# Reading the interface of a minibinder against a Methanobrevibacter DUF4325 protein

The binder covers a surface of loops and helices on the DUF4325 domain-containing protein from Methanobrevibacter. The loops present a phenylalanine among acidic and small residues, while the helices mix nonpolar side chains with charged, mostly basic ones.

Target (possibly one domain of the protein): MVLIKLKEEFGVDLGSRSYAVKLFENLKNSSSKTTIDFEGIEFVSRSFSQEYLNSRLMADFEMEEINVPDAVRKMFNVVLKNNDIDMRY

Starting 64-residue minibinder: SLEEAEKIMFKFIYKQGAKDDKEFDKSLEDFKKKYPGIDQSLIDENTPLVREVILELAADNANQ

A model of the two together, with the target as the first chain:
């Protein structure tokens, strides 16, 4: 099991596509379930959200998200809807 | 940058607690007064997304 605390890795604002790129580069050799902890995240940008969600859909390992704040959940759902992705948070 | 404007707009307007388009527009005008140096084109480009997210958050809370 892998646990990543995004606030500890990137701070409270996930404002760059590159943060999502780096996150998934660090996970590319994972063979076990990965848990992404959103506790304390205050903001995600559209570009982070697009990259994160696309990479999450393409991941060949089990993932879950925990402690997702309302603002993050809503941005993800808006991005999913706007990109016609059949997934909900 | 565009992403920095997105962040500042979201955080400012979300803190204001806008619940409909009228309150959003007022919060956006207050935002422009507080940050007069931000390029208007960056604000305009981000406004539709920020509005959608803020108002959908408000609608979710109103159903409780």

All structures and effects here are computed by structure prediction, and no binding has been measured. Each mutant is built on and compared with the baseline, the best design so far. Edited residues belong to the binder, and the partners they touch belong to the target.

## 1. Glu52Asp

Glu52, in binder helix 3, rests on target Val78 and forms a salt bridge with Lys81. With Asp, predicted binding is weaker. The Val78 contact survives, but the shorter side chain apparently cannot reach Lys81, which also loses its bridge to binder Glu56.

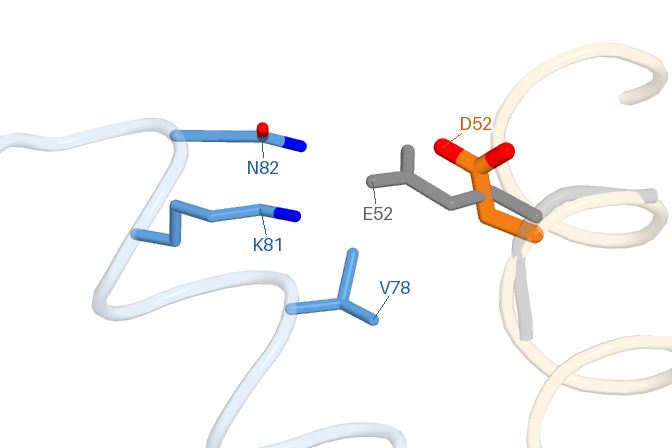
Glu52Asp near Val78 and Lys81, with the old side chain gray, the new one orange and target residues blue. Here and below, any dashes link polar atoms that lie close in one sampled model; the description keeps to bonds found in a majority of the models.

## 2. Glu3Trp

In helix 1, Glu3 hydrogen-bonds to target Ser47. The mutant is predicted to bind more tightly and becomes the baseline. Trp3 lies against Asp13 and Gly15, where glycine's lack of a side chain probably leaves room for a flat ring.

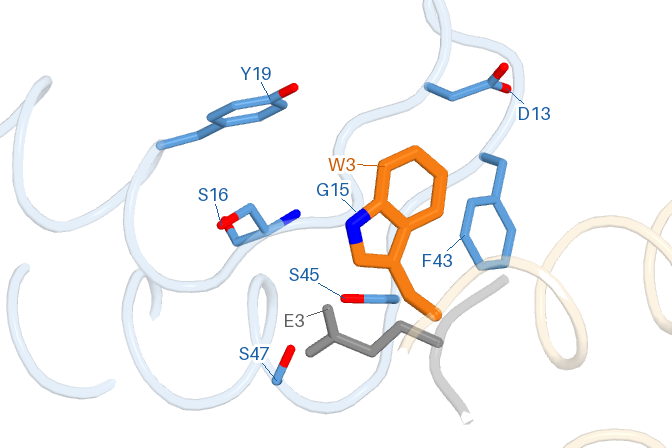
Glu3Trp with target Asp13, Gly15 and Ser47.

## 3. Leu49Glu

Leu49, in helix 3, contacts target Arg46 and Met75. Glu weakens predicted binding. It bridges to Arg46 and still touches Met75, but binder Glu56 loses its bridge to Lys74. The new ion pair may not repay the cost of partly burying a charge.

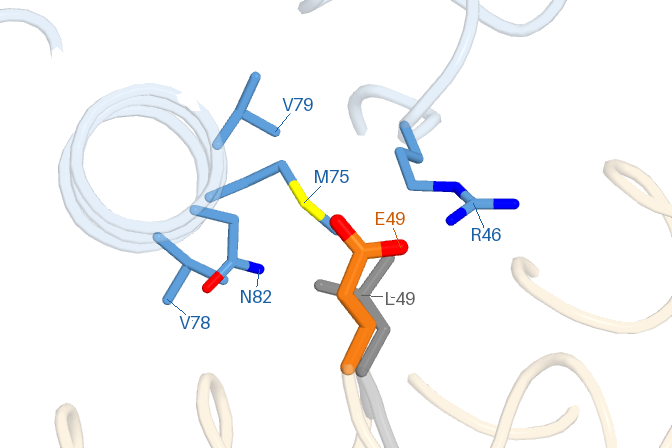
Leu49Glu beside target Arg46 and Met75.

## 4. Trp3Lys

Lys replaces the ring covering target Asp13 and Gly15. Predicted binding is far weaker. No reliable binding mode emerges, so lost ring packing is only a plausible cause.

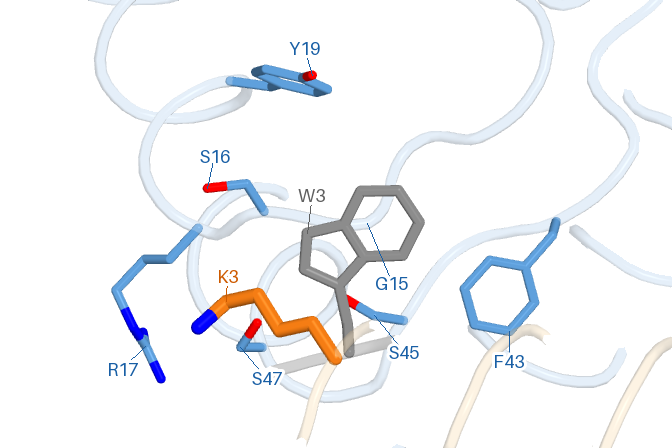
Trp3Lys near target Gly15 and Ser16.

## 5. Ala5Val and Leu49Val

Ala5, in helix 1, has no consistent target contact, while Leu49 touches Arg46 and Met75. Predicted binding is stronger, and both edits join the baseline. Val49 keeps the same partners and Val5 gains none, so the contacts neither explain the gain nor assign it to one edit.

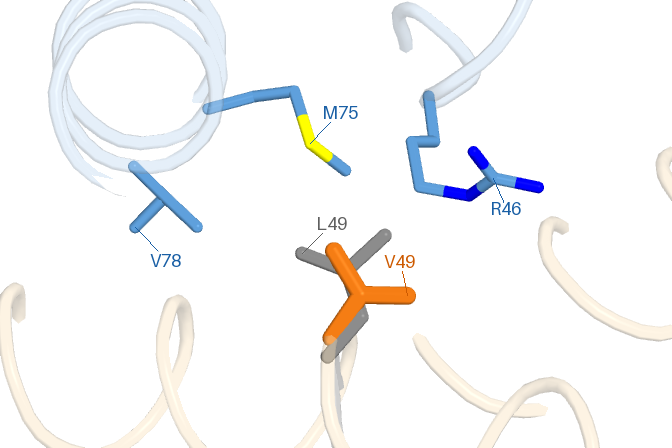
Leu49Val with target Arg46, Met75 and Val78.

## 6. Val49Asp

Val49 sits against target Arg46 and Met75. This mutant is predicted to bind much more weakly. Asp pairs with Arg46 but leaves Met75. Both acids tried here gain a salt bridge yet fare worse, suggesting a preference for nonpolar side chains.

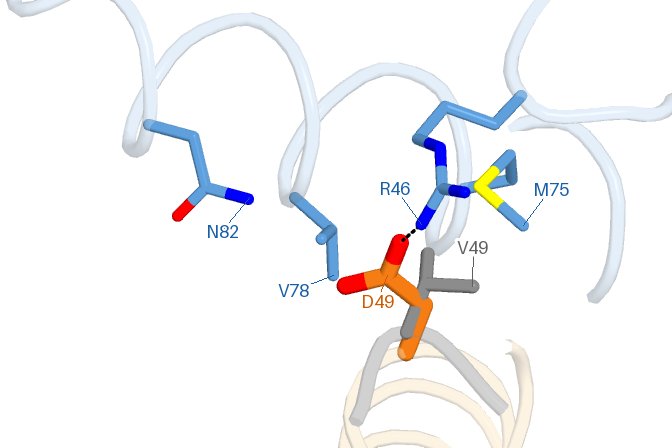
Val49Asp beside target Arg46 and Met75.

## 7. Tyr14Lys, Lys19Gln and Asp60Ser

Tyr14 in helix 1 and Lys19 in a loop lack steady partners, while Asp60 in helix 3 bridges to target Lys74. The mutant is predicted to bind more tightly, so all three edits carry forward. Ser60 only grazes Asp70 and Lys74. The bridge seems dispensable, but the source of the gain is unclear.

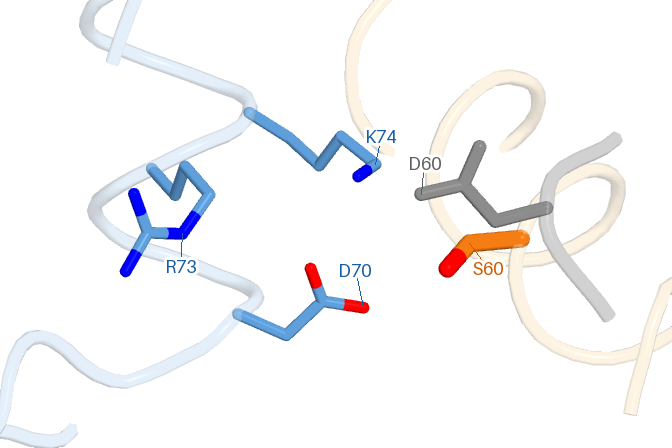
Asp60Ser with target Asp70, Arg73 and Lys74.

## 8. Glu6Leu, Glu52Asp and Val53Tyr

Glu6, in helix 1, touches target Phe43 and Ser45 and hydrogen-bonds to the Arg46 backbone. In helix 3, Glu52 meets Val78 and Lys81, and Val53 nestles among Lys74, Met75 and Val78. Predicted binding is far weaker, with no dependable pose. Leu cannot make the hydrogen bond, Tyr may crowd the site, and Glu52Asp is already unfavorable alone, so all three could contribute.

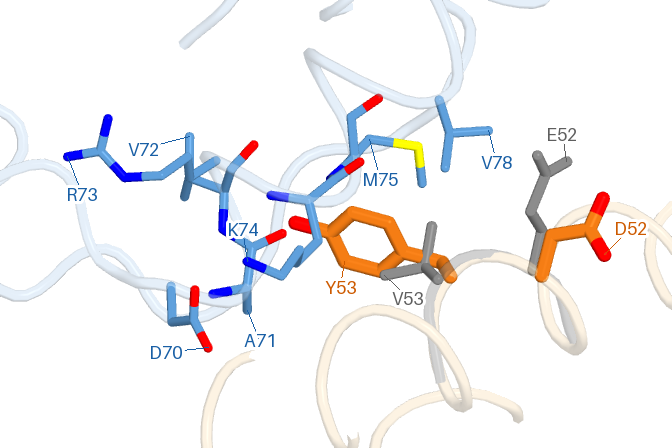
Val53Tyr and Glu52Asp laid onto the earlier design's pose, near target Lys74, Met75 and Val78.

## 9. Phe10Val

From helix 1, Phe10 spans target Phe43 and Ala71. Val makes predicted binding much weaker. It reaches only Phe43, and helix 3 loses contacts with target Lys74 and Lys81, so the ring may help seat both binder helices.

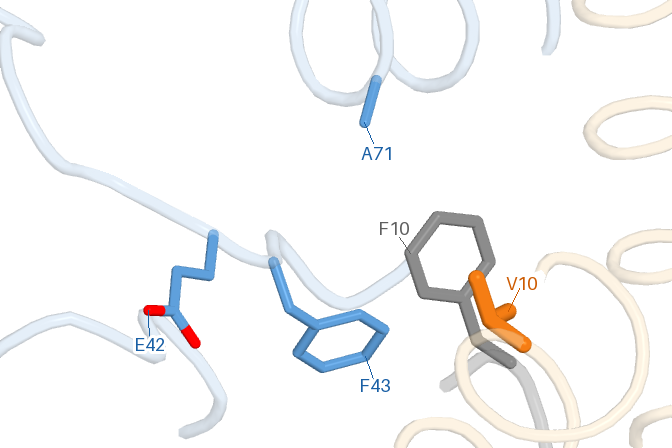
Phe10Val with target Phe43 and Ala71.

## 10. Trp3Glu and Ile8Leu

In this baseline Trp3 rests on target Gly15, and Ile8, also in helix 1, has no steady partner. The pair is predicted to bind more weakly. Glu3 touches Gly15 and regains the Ser47 hydrogen bond, but binder Lys7 loses its Asp13 bridge and binder Phe10 leaves Ala71. Given mutant 2, removing Trp is the likelier cause.

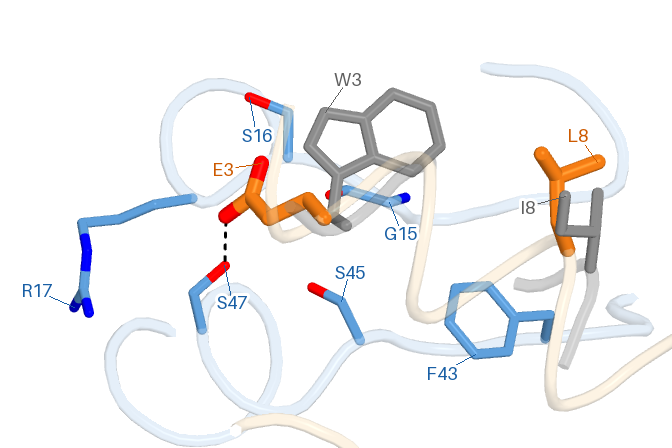
Trp3Glu and Ile8Leu, with target Gly15, Phe43 and Ser47.

## 11. Trp3Glu, Ile38Val and Ser60Asp

Trp3 covers target Gly15, loop residue Ile38 makes no regular contact, and Ser60 skims Asp70 and Lys74. Predicted binding comes out weaker. Glu3 bonds to Ser47 and Asp60 bridges to Lys74 again, but these polar contacts apparently do not make up for the ring.

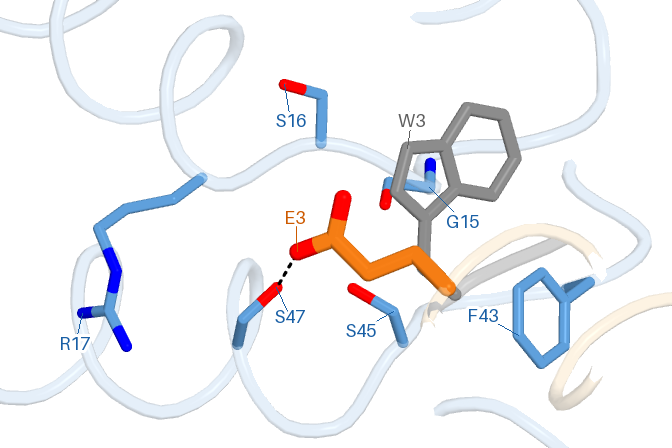
Trp3Glu near target Gly15 and Ser47.

## 12. Leu57Met and Ser60Leu

Leu57, in helix 3, fits against target Asp70, Ala71 and Lys74, with Ser60 at the edge of that patch. The mutant is predicted to bind far more weakly. Met keeps the same partners and Leu60 merely brushes Asp70, so the contacts leave this large drop unexplained.

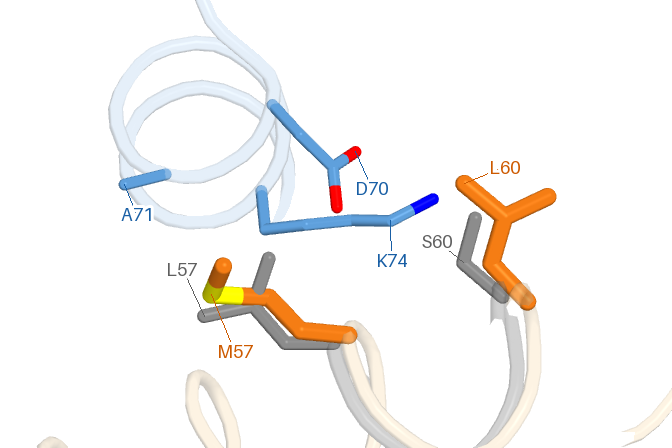
Leu57Met and Ser60Leu beside target Asp70, Ala71 and Lys74.

## 13. Trp3Glu, Leu57Glu and Ser60Tyr

These edits replace the ring on target Gly15, the leucine on Asp70, Ala71 and Lys74, and the lightly touching serine. Predicted binding is much weaker. Glu3 bonds to Ser47, Tyr60 leans on Lys74, and Glu57 bonds to the Ala71 backbone but lies close to Asp70. Repulsion there probably adds to the cost of losing Trp.

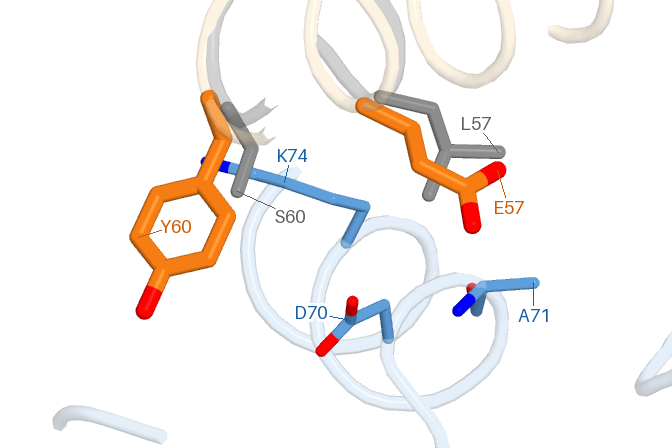
Leu57Glu and Ser60Tyr with target Asp70, Ala71 and Lys74.

## 14. Trp3Thr and Glu6Asp

Trp3 lies on target Gly15, and Glu6 reaches Phe43, Ser45 and the Arg46 backbone. Shrinking both leaves predicted binding far weaker. The binder cannot be placed with confidence. Asp may be too short for the backbone bond, though its effect cannot be separated from that of Thr.

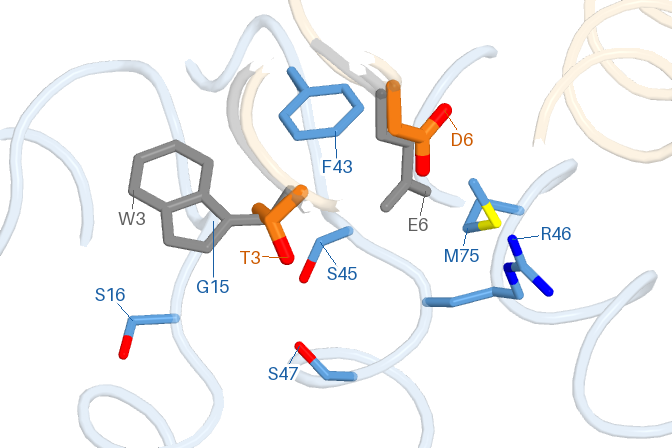
Glu6Asp and Trp3Thr near target Gly15, Phe43 and Arg46.

## 15. Leu57Lys and Ser60Glu

Leu57 covers target Asp70, Ala71 and Lys74, which Ser60 hardly engages. This pair is predicted to bind much more weakly. Lys57 only brushes Lys74 and Glu60 finds no steady partner, pointing to lost leucine packing as a likely cause.

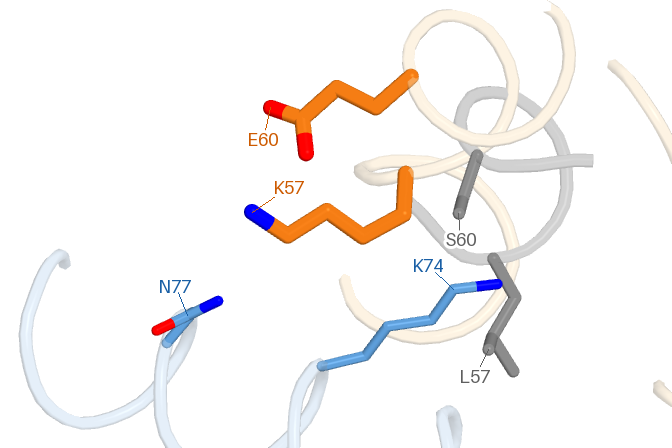
Leu57Lys and Ser60Glu near target Lys74 and Asn77, with the old binder laid onto the new pose.

## 16. Ser60Arg

Ser60 makes only glancing contact with target Asp70 and Lys74. With Arg, predicted binding is far weaker. It bridges to Asp70 but presses against the positive Lys74, so repulsion or bulk may outweigh the new pairing.

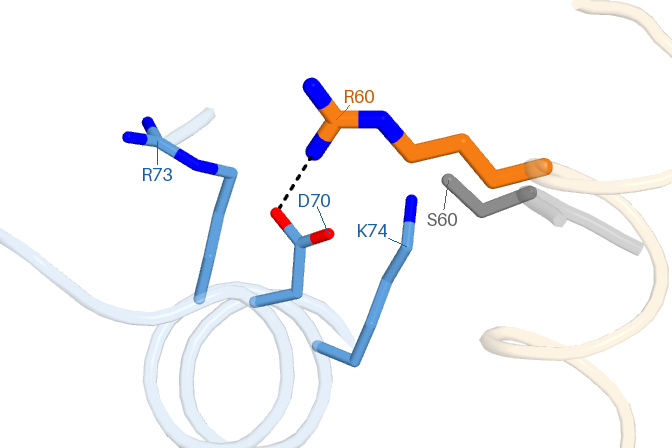
Ser60Arg with target Asp70, Arg73 and Lys74.

## 17. Leu57Tyr

An aromatic ring replaces the leucine against target Asp70, Ala71 and Lys74. Predicted binding becomes much weaker. Tyr touches Asp70 and Lys74 and bonds to the Ala71 backbone, but binder Phe10 loses both Phe43 and Ala71. The larger side chain seems to disturb neighboring packing.

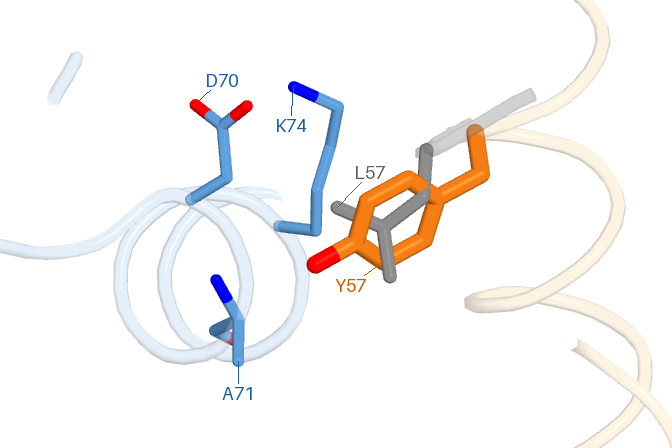
Leu57Tyr beside target Asp70, Ala71 and Lys74.

## 18. Trp3Gln, Lys11His and Leu57Asp

Lys11, in helix 1, bridges to target Asp13 and Glu42, while Trp3 covers Gly15 and Leu57 the patch around Ala71. The mutant is predicted to bind far more weakly. Gln3 makes little contact, His11 trades the bridges for a hydrogen bond to Asp13, and Asp57 sits near the like-charged Asp70. Any of these could be costly.

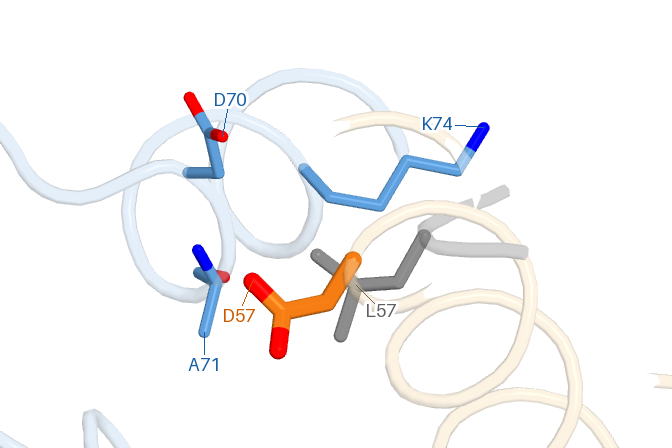
Leu57Asp with target Asp70, Ala71 and Lys74.

## 19. Trp3Tyr and Lys11Leu

Trp3 touches target Gly15, and Lys11 pairs with Asp13 and Glu42. Together the edits give much weaker predicted binding. Tyr still covers Gly15, whereas Leu scarcely reaches Glu42. The lost salt bridges are the likelier reason, although neither edit is tested alone.

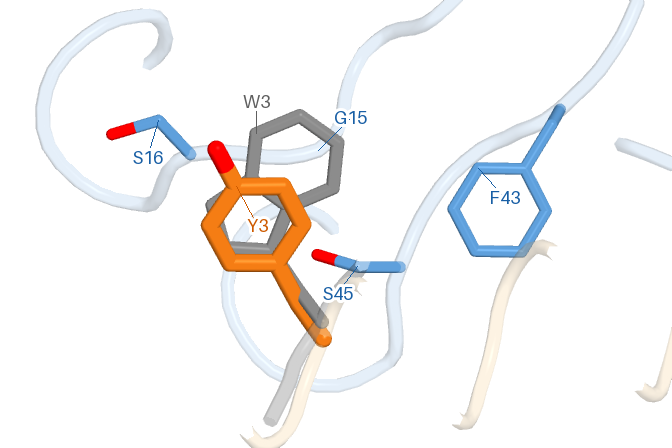
Trp3Tyr near target Gly15, Ser16 and Phe43.

## What this target wants from a binder

The best design is mutant 7, which carries Glu3Trp, Ala5Val, Tyr14Lys, Lys19Gln, Leu49Val and Asp60Ser. It has a confidently modelled interface and is predicted to bind far more tightly than the start.

Final sequence: SLWEVEKIMFKFIKKQGAQDDKEFDKSLEDFKKKYPGIDQSLIDENTPVVREVILELAASNANQ

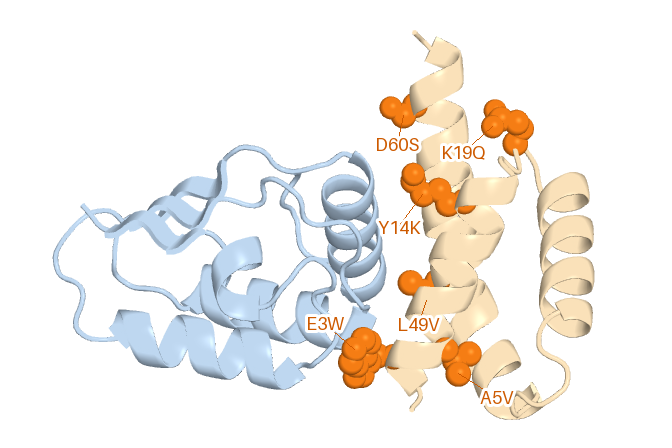
The final complex, with the target pale blue, the binder pale orange and side chains that differ from the start as orange spheres.

On binder helix 1, the predictions favor Trp3 over target Gly15 and Phe10 across Phe43 and Ala71, both supported by single edits. They also favor keeping Glu6 for the Arg46 backbone and Lys11 for Asp13 and Glu42, though that evidence comes from combined edits. Binder Lys7, never edited, also pairs with Asp13.

On helix 3, they favor modestly sized aliphatic side chains, Val49, Val53 and Leu57, along the target surface around Met75, Val78 and Ala71. Binder Glu52 supplies the length to reach Lys81, Glu56 rests on Lys74, and a small Ser suits position 60.

The predictions argue against acids at binder position 49, charged or aromatic residues at 57, bulky ones at 60, and shorter side chains at 3, 10 or 52. On this surface, a new salt bridge or hydrogen bond repeatedly fails to compensate for disturbed packing.